Engineer: How does a nanobody grip a helical surface where greasy side chains lie among charged ones? The target is an HPt domain-containing protein from Orrella marina.

Target sequence: MAIPAGSNMTQGIIDRSALLHTAGEDHELGIELLEIFVRTFAQDIETLATAIQADDIQGARHILHRLKGSLQILGVHHVAVRIDRISESLYAPIAVEQARSLKDLFEYFQAIMDDATSILDAGTL

Starting nanobody, numbered sequentially along the chain: QVQLQESGGGLVQPGGSLRLSCAASGSISSFSQVGWYRQPPGKQREWVATIAFFNLKLYADSVKGRFAISRDNAKNTVYLQMNDLKPEDTAVYYCNAKSGGDESWGQGTQVTVSS

Co-folded model of the target and the binder:
Amino acid sequence: MAIPAGSNMTQGIIDRSALLHTAGEDHELGIELLEIFVRTFAQDIETLATAIQADDIQGARHILHRLKGSLQILGVHHVAVRIDRISESLYAPIAVEQARSLKDLFEYFQAIMDDATSILDAGTL
Amino acid sequence: QVQLQESGGGLVQPGGSLRLSCAASGSISSFSQVGWYRQPPGKQREWVATIAFFNLKLYADSVKGRFAISRDNAKNTVYLQMNDLKPEDTAVYYCNAKSGGDESWGQGTQVTVSS
């Protein structure tokens, strides 16, 4: 079925219904929770990148575990599963055999951040 | 499509250094991956280094500790600092950028490491 011009059937990555449900159907709280997740998620991603560059396997796994938890709260389960696979396969030295998976994961992280920013700019769930 | 232009290649003695540049015709910060590949004589193109979202930097084992990738978003340029060069680093070096399934390649710059 064709969508008229001016309509947006954008498929979001973040599960807005799951987030709103976690917020007890309180829209304002849902937005506040998302703001907190955006800051924390960005900080954790940067810490993960640093751990990877330092070949700190246990540090990287720790941050991946935190990121997984955050994604599960946002209903982004397919990326949470991908985090598990990457975490289980990490070995020193990091980079050669894991590089493709890590680059793809960070692309997902950017897409999630873009979706979160779009929701926050709109101010509604 | 972004257009990519490499520069900085040349002839250098073993143990020497070179800095490669990859200038983009558009914003480099929006690309999920920007990086370097190389094609040694008689061999297939191989990955060298990537800078990805959130400043994630990854290197092939053969260059780790000797090469450093960086970017300057204001200049839309990615750099590859190559130190302690070895004859096996001789290759045509290509810049590559990826975003959302789109991929762009530069024309390549020759690096020759020889006594």
């Amino acid at each position: 079925m064709a969508i008229p011009a001016g309509s947006n059937m954008t498929q979001g990555i973040i599960d807005r219904s799951a987030l709103l449900h976690t917020a007890g159907e309180d829209h304002e709280l849902g937005i506040e929770l998302l703001e907190i997740f955006v800051r924390t998620f960005a900080q954790d991603i940067e810490t993960l990148a640093t751990a990877i560059q330092a070949d700190d396997i246990q540090g990287a796994r720790h941050i991946l575990h935190r990121l997984k938890g955050s994604l599960q709260i946002l209903g982004v389960h397919h990326v949470a599963v991908r985090i598990d696979r990457i975490s289980e396969s990490l070995y020193a030295p990091i980079a050669v055999e894991q590089a493709r998976s890590l680059k793809d994961l960070f692309e997902y992280f950017q897409a999630i951040m873009d979706d979160a920013t779009s929701i926050l700019d709109a101010g509604t769930l | 499509q972004v257009q990519l232009q490499e520069s900085g290649g040349g002839l250098v003695q073993p143990g020497g250094s070179l800095r490669l540049s990859c200038a983009a015709s558009g914003s480099i910060s929006s690309f999920s991956q920007v990086g370097w590949y190389r094609q040694p004589p008689g061999k297939q193109r191989e990955w060298v280094a990537t800078i990805a979202f959130f400043n994630l930097k990854l290197y092939a084992d053969s260059v780790k500790g000797r090469f450093a990738i960086s970017r300057d978003n204001a200049k839309n340029t990615v750099y590859l600092q190559m130190n302690d060069l070895k004859p096996e680093d001789t290759a045509v070096y290509y810049c590559n950028a990826k975003s959302g399934g789109d991929e762009s390649w530069g024309q390549g710059t020759q690096v020759t490491v020889s006594s």

Analyst: All structures and outcomes here are computed, so real binding may differ. Initially, the binder's CDR2 loop lays Phe54, Leu56 and Leu58 across a largely hydrophobic patch around target Phe106. Its CDR1 residues Ser32 and Gln33 meet target Glu107 and Lys103, respectively.

Engineer: What's the predicted binding outcome of F54Y, L56I and G100Y?

Analyst: A large predicted reduction, with no dependable pose. Binder Phe54 originally touches target Ile45, Phe106 and Phe109, while Leu56 meets target Ala49, Ile52, Leu102 and Phe106. An added hydroxyl or altered branching might disturb this nonpolar fit.

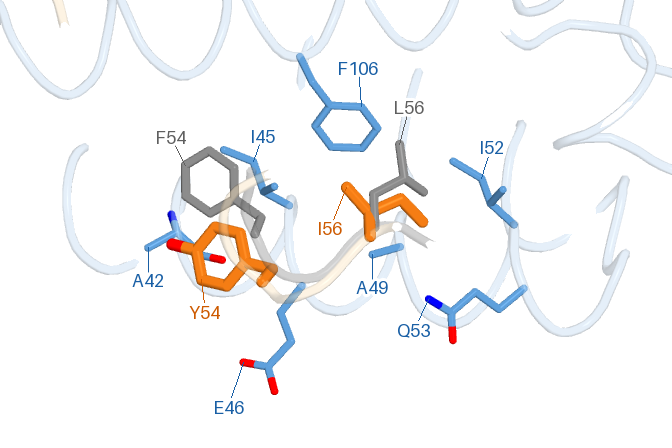
F54Y and L56I near target Ile45, Ile52 and Phe106, with old side chains gray, new ones orange and target residues blue. Dashes in these pictures mark polar contacts in a single prediction; the text goes by what most predictions agree on, which may be fewer bonds.

Engineer: Up, down or flat: predicted binding after S32T, L56V, K57P and G100S?

Analyst: Sharply down, and again the model cannot place the binder reliably. Valine has less reach than Leu56, and proline constrains the backbone where binder Lys57 meets target Gln53. Either could matter.

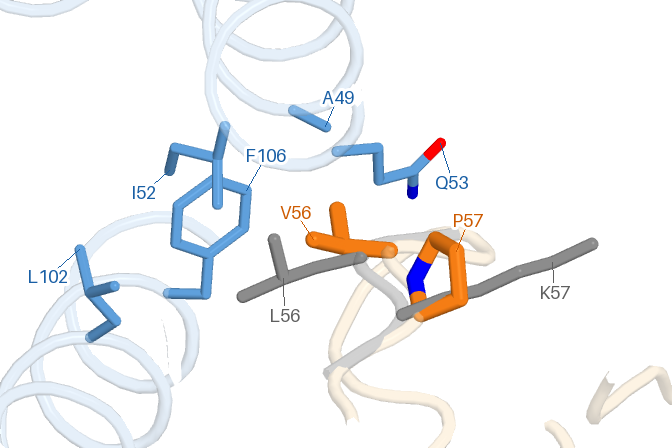
L56V and K57P overlaid on the earlier pose, near target Ile52, Gln53 and Phe106.

Engineer: Does F53N make a better or a worse binder?

Analyst: A better one, as predicted, and it is kept. Binder Phe53 touches target Glu107 and Gln110, whereas Asn53 touches Phe106 and Gln110. The backbone of binder Gly100, in CDR3, gains a hydrogen bond to Glu107. Perhaps a bulky ring suits this partly polar edge poorly.

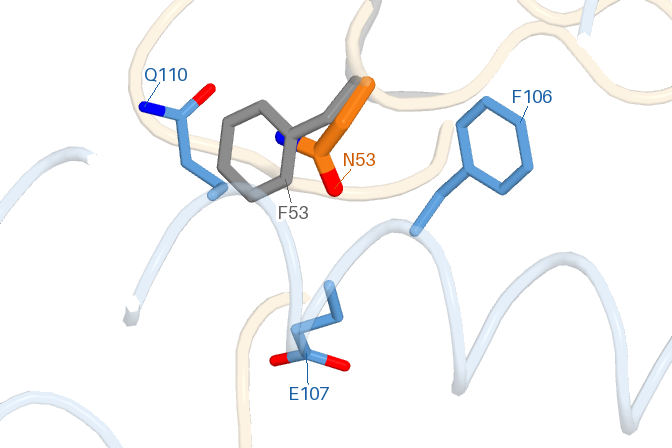
F53N beside target Phe106, Glu107 and Gln110.

Engineer: Would swapping the best design so far for the T50Y, N53F, L56M and S99Y variant help?

Analyst: No, a predicted setback. Binder Tyr50 adds target Glu107 to its contacts, and Phe53 reaches Ile45 and Phe109. However, the pose moves, binder Phe54 loses Phe106, and Met56 lacks leucine's contact with target Leu102. The new rings may displace existing packing.

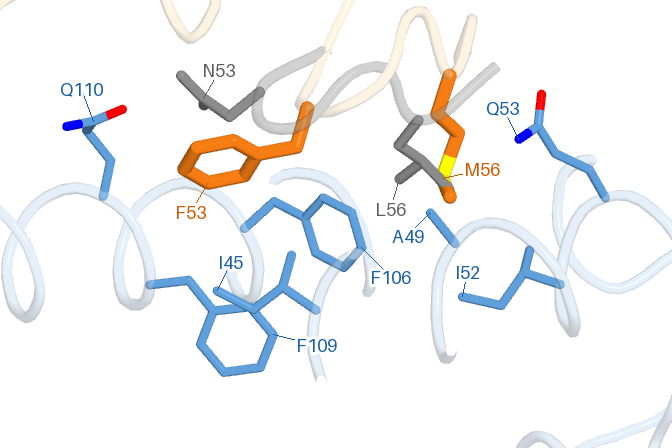
L56M and N53F near target Ile45, Ile52, Phe106 and Phe109.

Engineer: Do N55R, L58Y and S99R compromise binding relative to the best design so far?

Analyst: Yes, severely in the prediction, leaving no trustworthy pose. Binder Asn55 and Ser99 only graze the target, but Leu58 rests against target Ala99 and Lys103, where tyrosine may be too large. The arginines could also contribute.

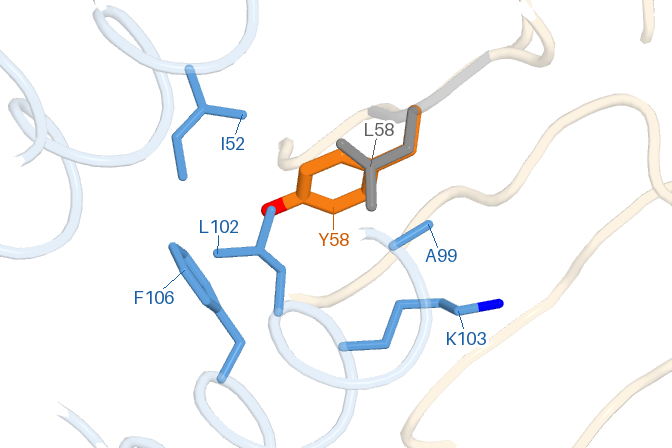
L58Y overlaid on the earlier pose, near target Ala99, Leu102 and Lys103.

Engineer: What's the outcome of Q33A, V34L, G100K and G101N?

Analyst: A large reduction in predicted binding. The binder relocates: its residue 33 leaves target Lys103 for Leu29, and residue 100 trades the Glu107 hydrogen bond for contact with target Asp26. No single replacement can be blamed.

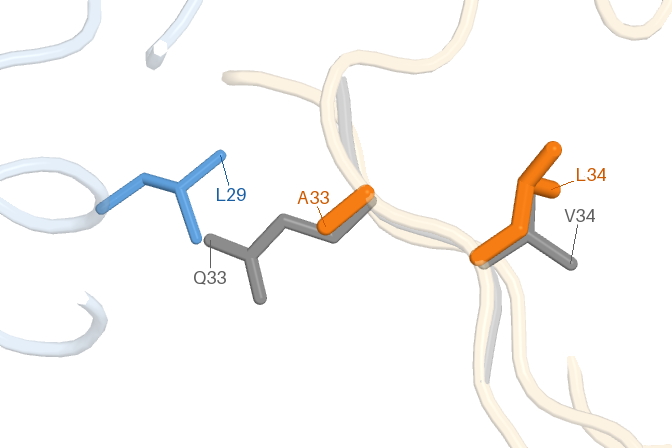
Q33A and V34L near target Leu29, with the old binder overlaid on the new pose.

Engineer: Up, down or flat after A52L?

Analyst: Predicted binding is far down. Binder Ala52 only brushes target Lys103, while leucine presses against Lys103 and Phe106. Yet binder Asn53 loses Phe106, and both Ser32 and Gly100 lose Glu107. The extra bulk seems to cost its neighbors their contacts.

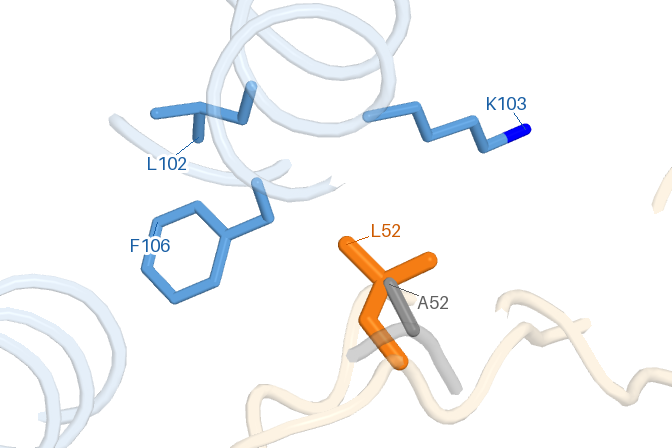
A52L beside target Leu102, Lys103 and Phe106.

Engineer: Do A52P, N53W and G101N make a better or a worse binder?

Analyst: Worse, the model predicts. Binder Pro52 gains target Phe106, and Trp53 exchanges Gln110 for Ile45. The binder also shifts, taking its Gln33 and Thr50 off Lys103 and its Ser32 off Glu107. Those losses may outweigh the hydrophobic gains.

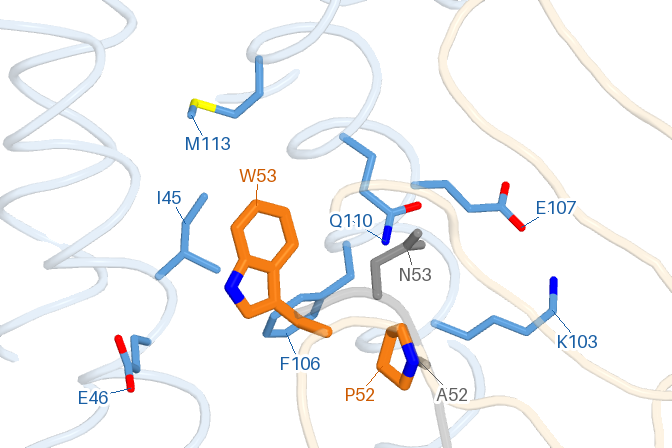
N53W and A52P near target Ile45, Lys103 and Phe106.

Engineer: Would switching to the S32R, Q33Y and G100R variant help?

Analyst: No, a major predicted setback. Binder Arg32 keeps target Glu107 and adds Gln110, and Tyr33 stays on Lys103. At binder position 100, arginine forms no lasting contact, so the hydrogen bond to Glu107 goes. The contacts explain so large a drop only partly.

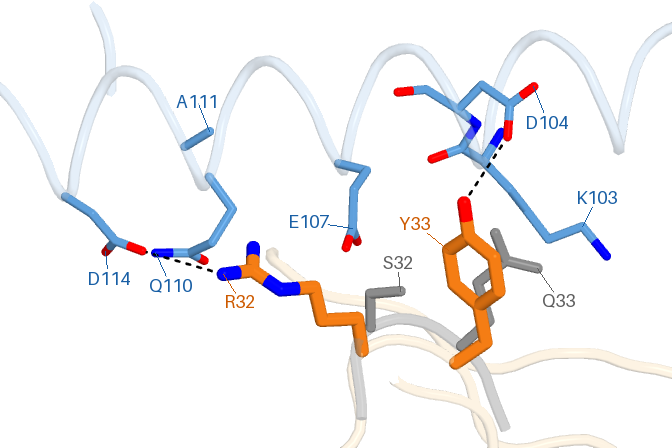
Q33Y and S32R near target Lys103, Glu107 and Gln110.

Engineer: Do Q33R, N53P and L56T compromise binding?

Analyst: Yes, heavily in the prediction, and the pose is uncertain. Binder Arg33 could repel target Lys103, Pro53 restricts the loop, and Thr56 brings a hydroxyl to a position facing nonpolar side chains. Their effects cannot be separated.

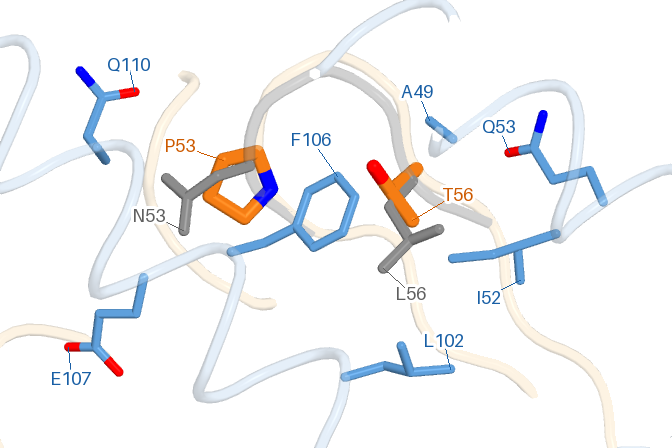
L56T and N53P overlaid on the earlier pose, near target Ile52, Phe106 and Gln110.

Engineer: What's the outcome of Q33A, N53L and G101N?

Analyst: A predicted improvement, and all three carry forward. Binder Ala33 still touches target Lys103, Leu53 keeps Gln110 while trading Phe106 for Glu107, and Asn101 has no stable partner. Binder Trp47 gains target Ala95, though Thr50 loses Lys103 and Gly100 loses its hydrogen bond. The source of the gain is unclear.

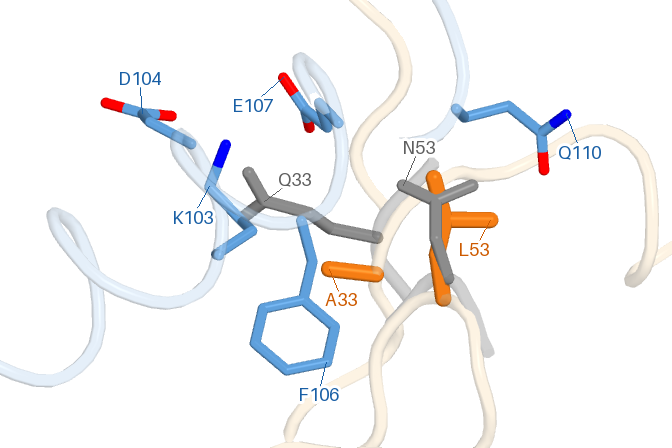
N53L and Q33A near target Lys103, Glu107 and Gln110.

Engineer: Up, down or flat after S32F, L56I, K57R and L58I?

Analyst: Steeply down in the prediction, without a credible pose. Phenylalanine cannot make the side-chain hydrogen bond that binder Ser32 can offer target Glu107. The isoleucines also reshape both binder side chains touching target Leu102.

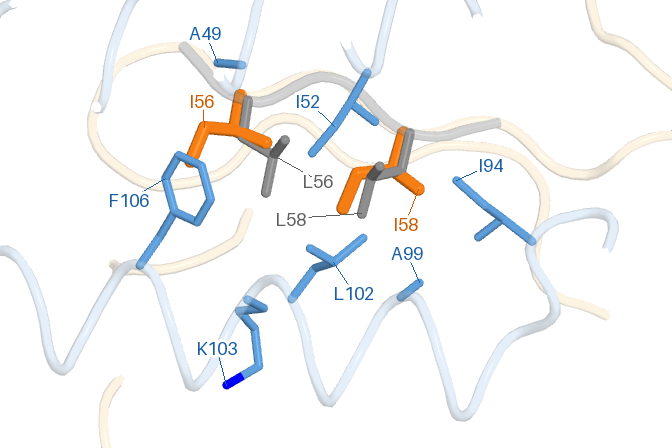
L56I and L58I overlaid on the earlier pose, near target Ala49, Leu102 and Phe106.

Engineer: Do L56I, L58M and Y59V make a better or a worse binder?

Analyst: A much worse one, by prediction, with no reliable placement. Binder Tyr59 merely skims target Ile94, but both leucines lie on the hydrophobic patch. Their replacements are also nonpolar, suggesting that shape matters as well as greasiness.

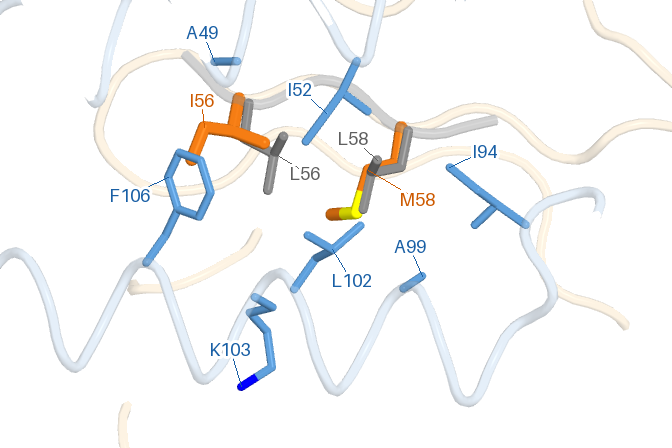
L56I and L58M overlaid on the earlier pose, near target Ala99, Leu102 and Phe106.

Engineer: Would adding A52L to the best design so far, which now carries Leu53, help?

Analyst: No, a predicted setback. Binder Leu52 reaches target Leu102, Lys103 and Phe106, far beyond alanine's light touch. As the pose adjusts, though, binder Phe54 loses Phe109 and Leu56 loses Leu102, apparently offsetting the gain.

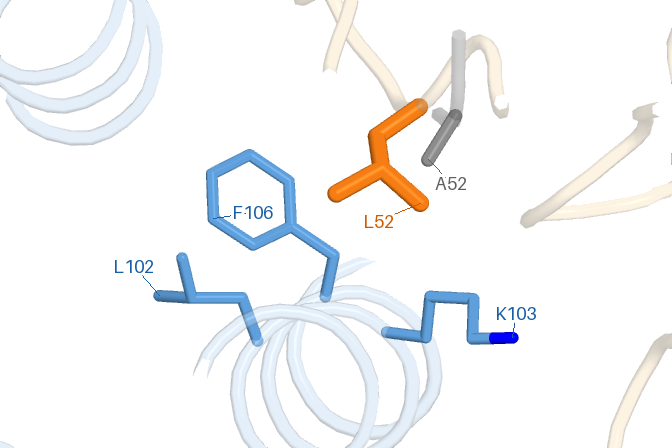
A52L among target Leu102, Lys103 and Phe106.

Engineer: Does N55D compromise binding?

Analyst: No, predicted binding is about equal, and Asn55 stays. This binder position goes from grazing target Ala49 to grazing Gln53, so the new charge probably has little to interact with.

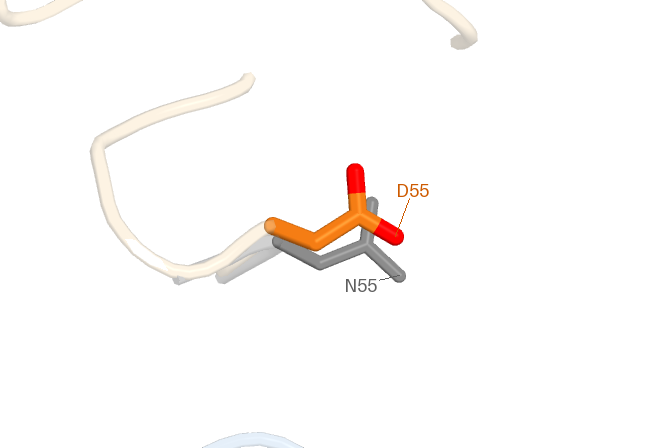
N55D, with no target residue close enough to draw.

Engineer: What's the outcome of V34L, A52L, N55D and G100K?

Analyst: A predicted improvement, and all four are kept. The pose shifts, with binder Leu52 on target Leu102, Lys103 and Phe106. Where Gly100 has no steady partner, binder Lys100 lies against target Glu107, Tyr108 and Ala111, plausibly helped by opposite charge. Binder Tyr37 gains a hydrogen bond to Lys103, while Ser32 loses its bond to Glu107. Binder Leu34 and Asp55 make little or no contact. Since A52L and G100K both appear in poorer variants, context seems decisive.

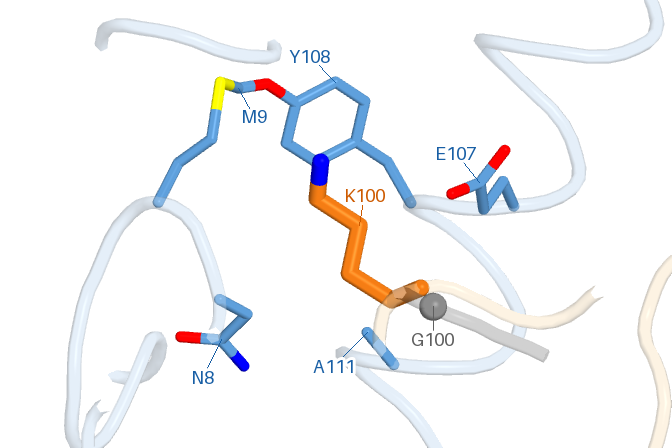
G100K near target Glu107, Tyr108 and Ala111, with the old binder overlaid on the new pose.

Engineer: Up, down or flat after L52A, L53F, K100G and N101G?

Analyst: Far down, as modelled. Binder Ala52 and Gly100 lose the packing of leucine and lysine, and Phe53 keeps target Phe106 but drops Gln110. The binder moves, and its Ala33 and Tyr37 leave Lys103. The reverted residues probably help hold the pose together.

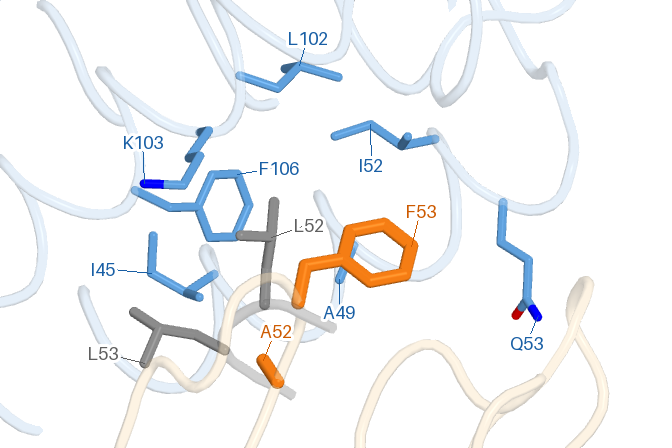
L53F and L52A near target Leu102, Lys103 and Phe106.

Engineer: Which design is best overall?

Analyst: The one combining Q33A, V34L, A52L, F53L, N55D, G100K and G101N. It is predicted to bind far better than the start, with a confidently modelled interface.

Final sequence: QVQLQESGGGLVQPGGSLRLSCAASGSISSFSALGWYRQPPGKQREWVATILLFDLKLYADSVKGRFAISRDNAKNTVYLQMNDLKPEDTAVYYCNAKSKNDESWGQGTQVTVSS

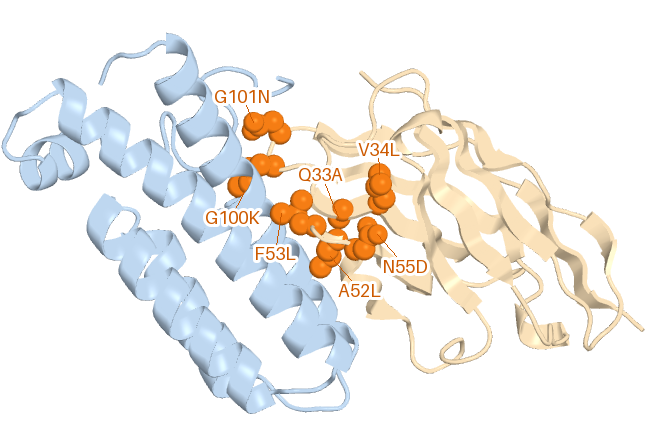
The final complex, with the target pale blue, the binder pale orange and changed side chains as orange spheres.

Engineer: What does this target want from a binder?

Analyst: The predictions favor a nonpolar CDR2 surface: leucines at binder positions 52, 53, 56 and 58 covering the area around target Leu102 and Phe106, with Phe54 against Ile45. At the charged edge, they favor small Ser32 and Ala33, Tyr37 hydrogen-bonding to target Lys103, and binder Lys98 and Lys100 beside target Glu107, with Lys98 forming a salt bridge. Binder position 55 accepts asparagine or aspartate.

They disfavor aromatic rings at binder position 53 and adding Leu52 alone. Every variant that replaces Leu56 or Leu58, or puts a large residue at 32, also fares worse in the predictions, though always alongside other replacements. Above all, avoid bulk that gains its own contacts at its neighbors' expense.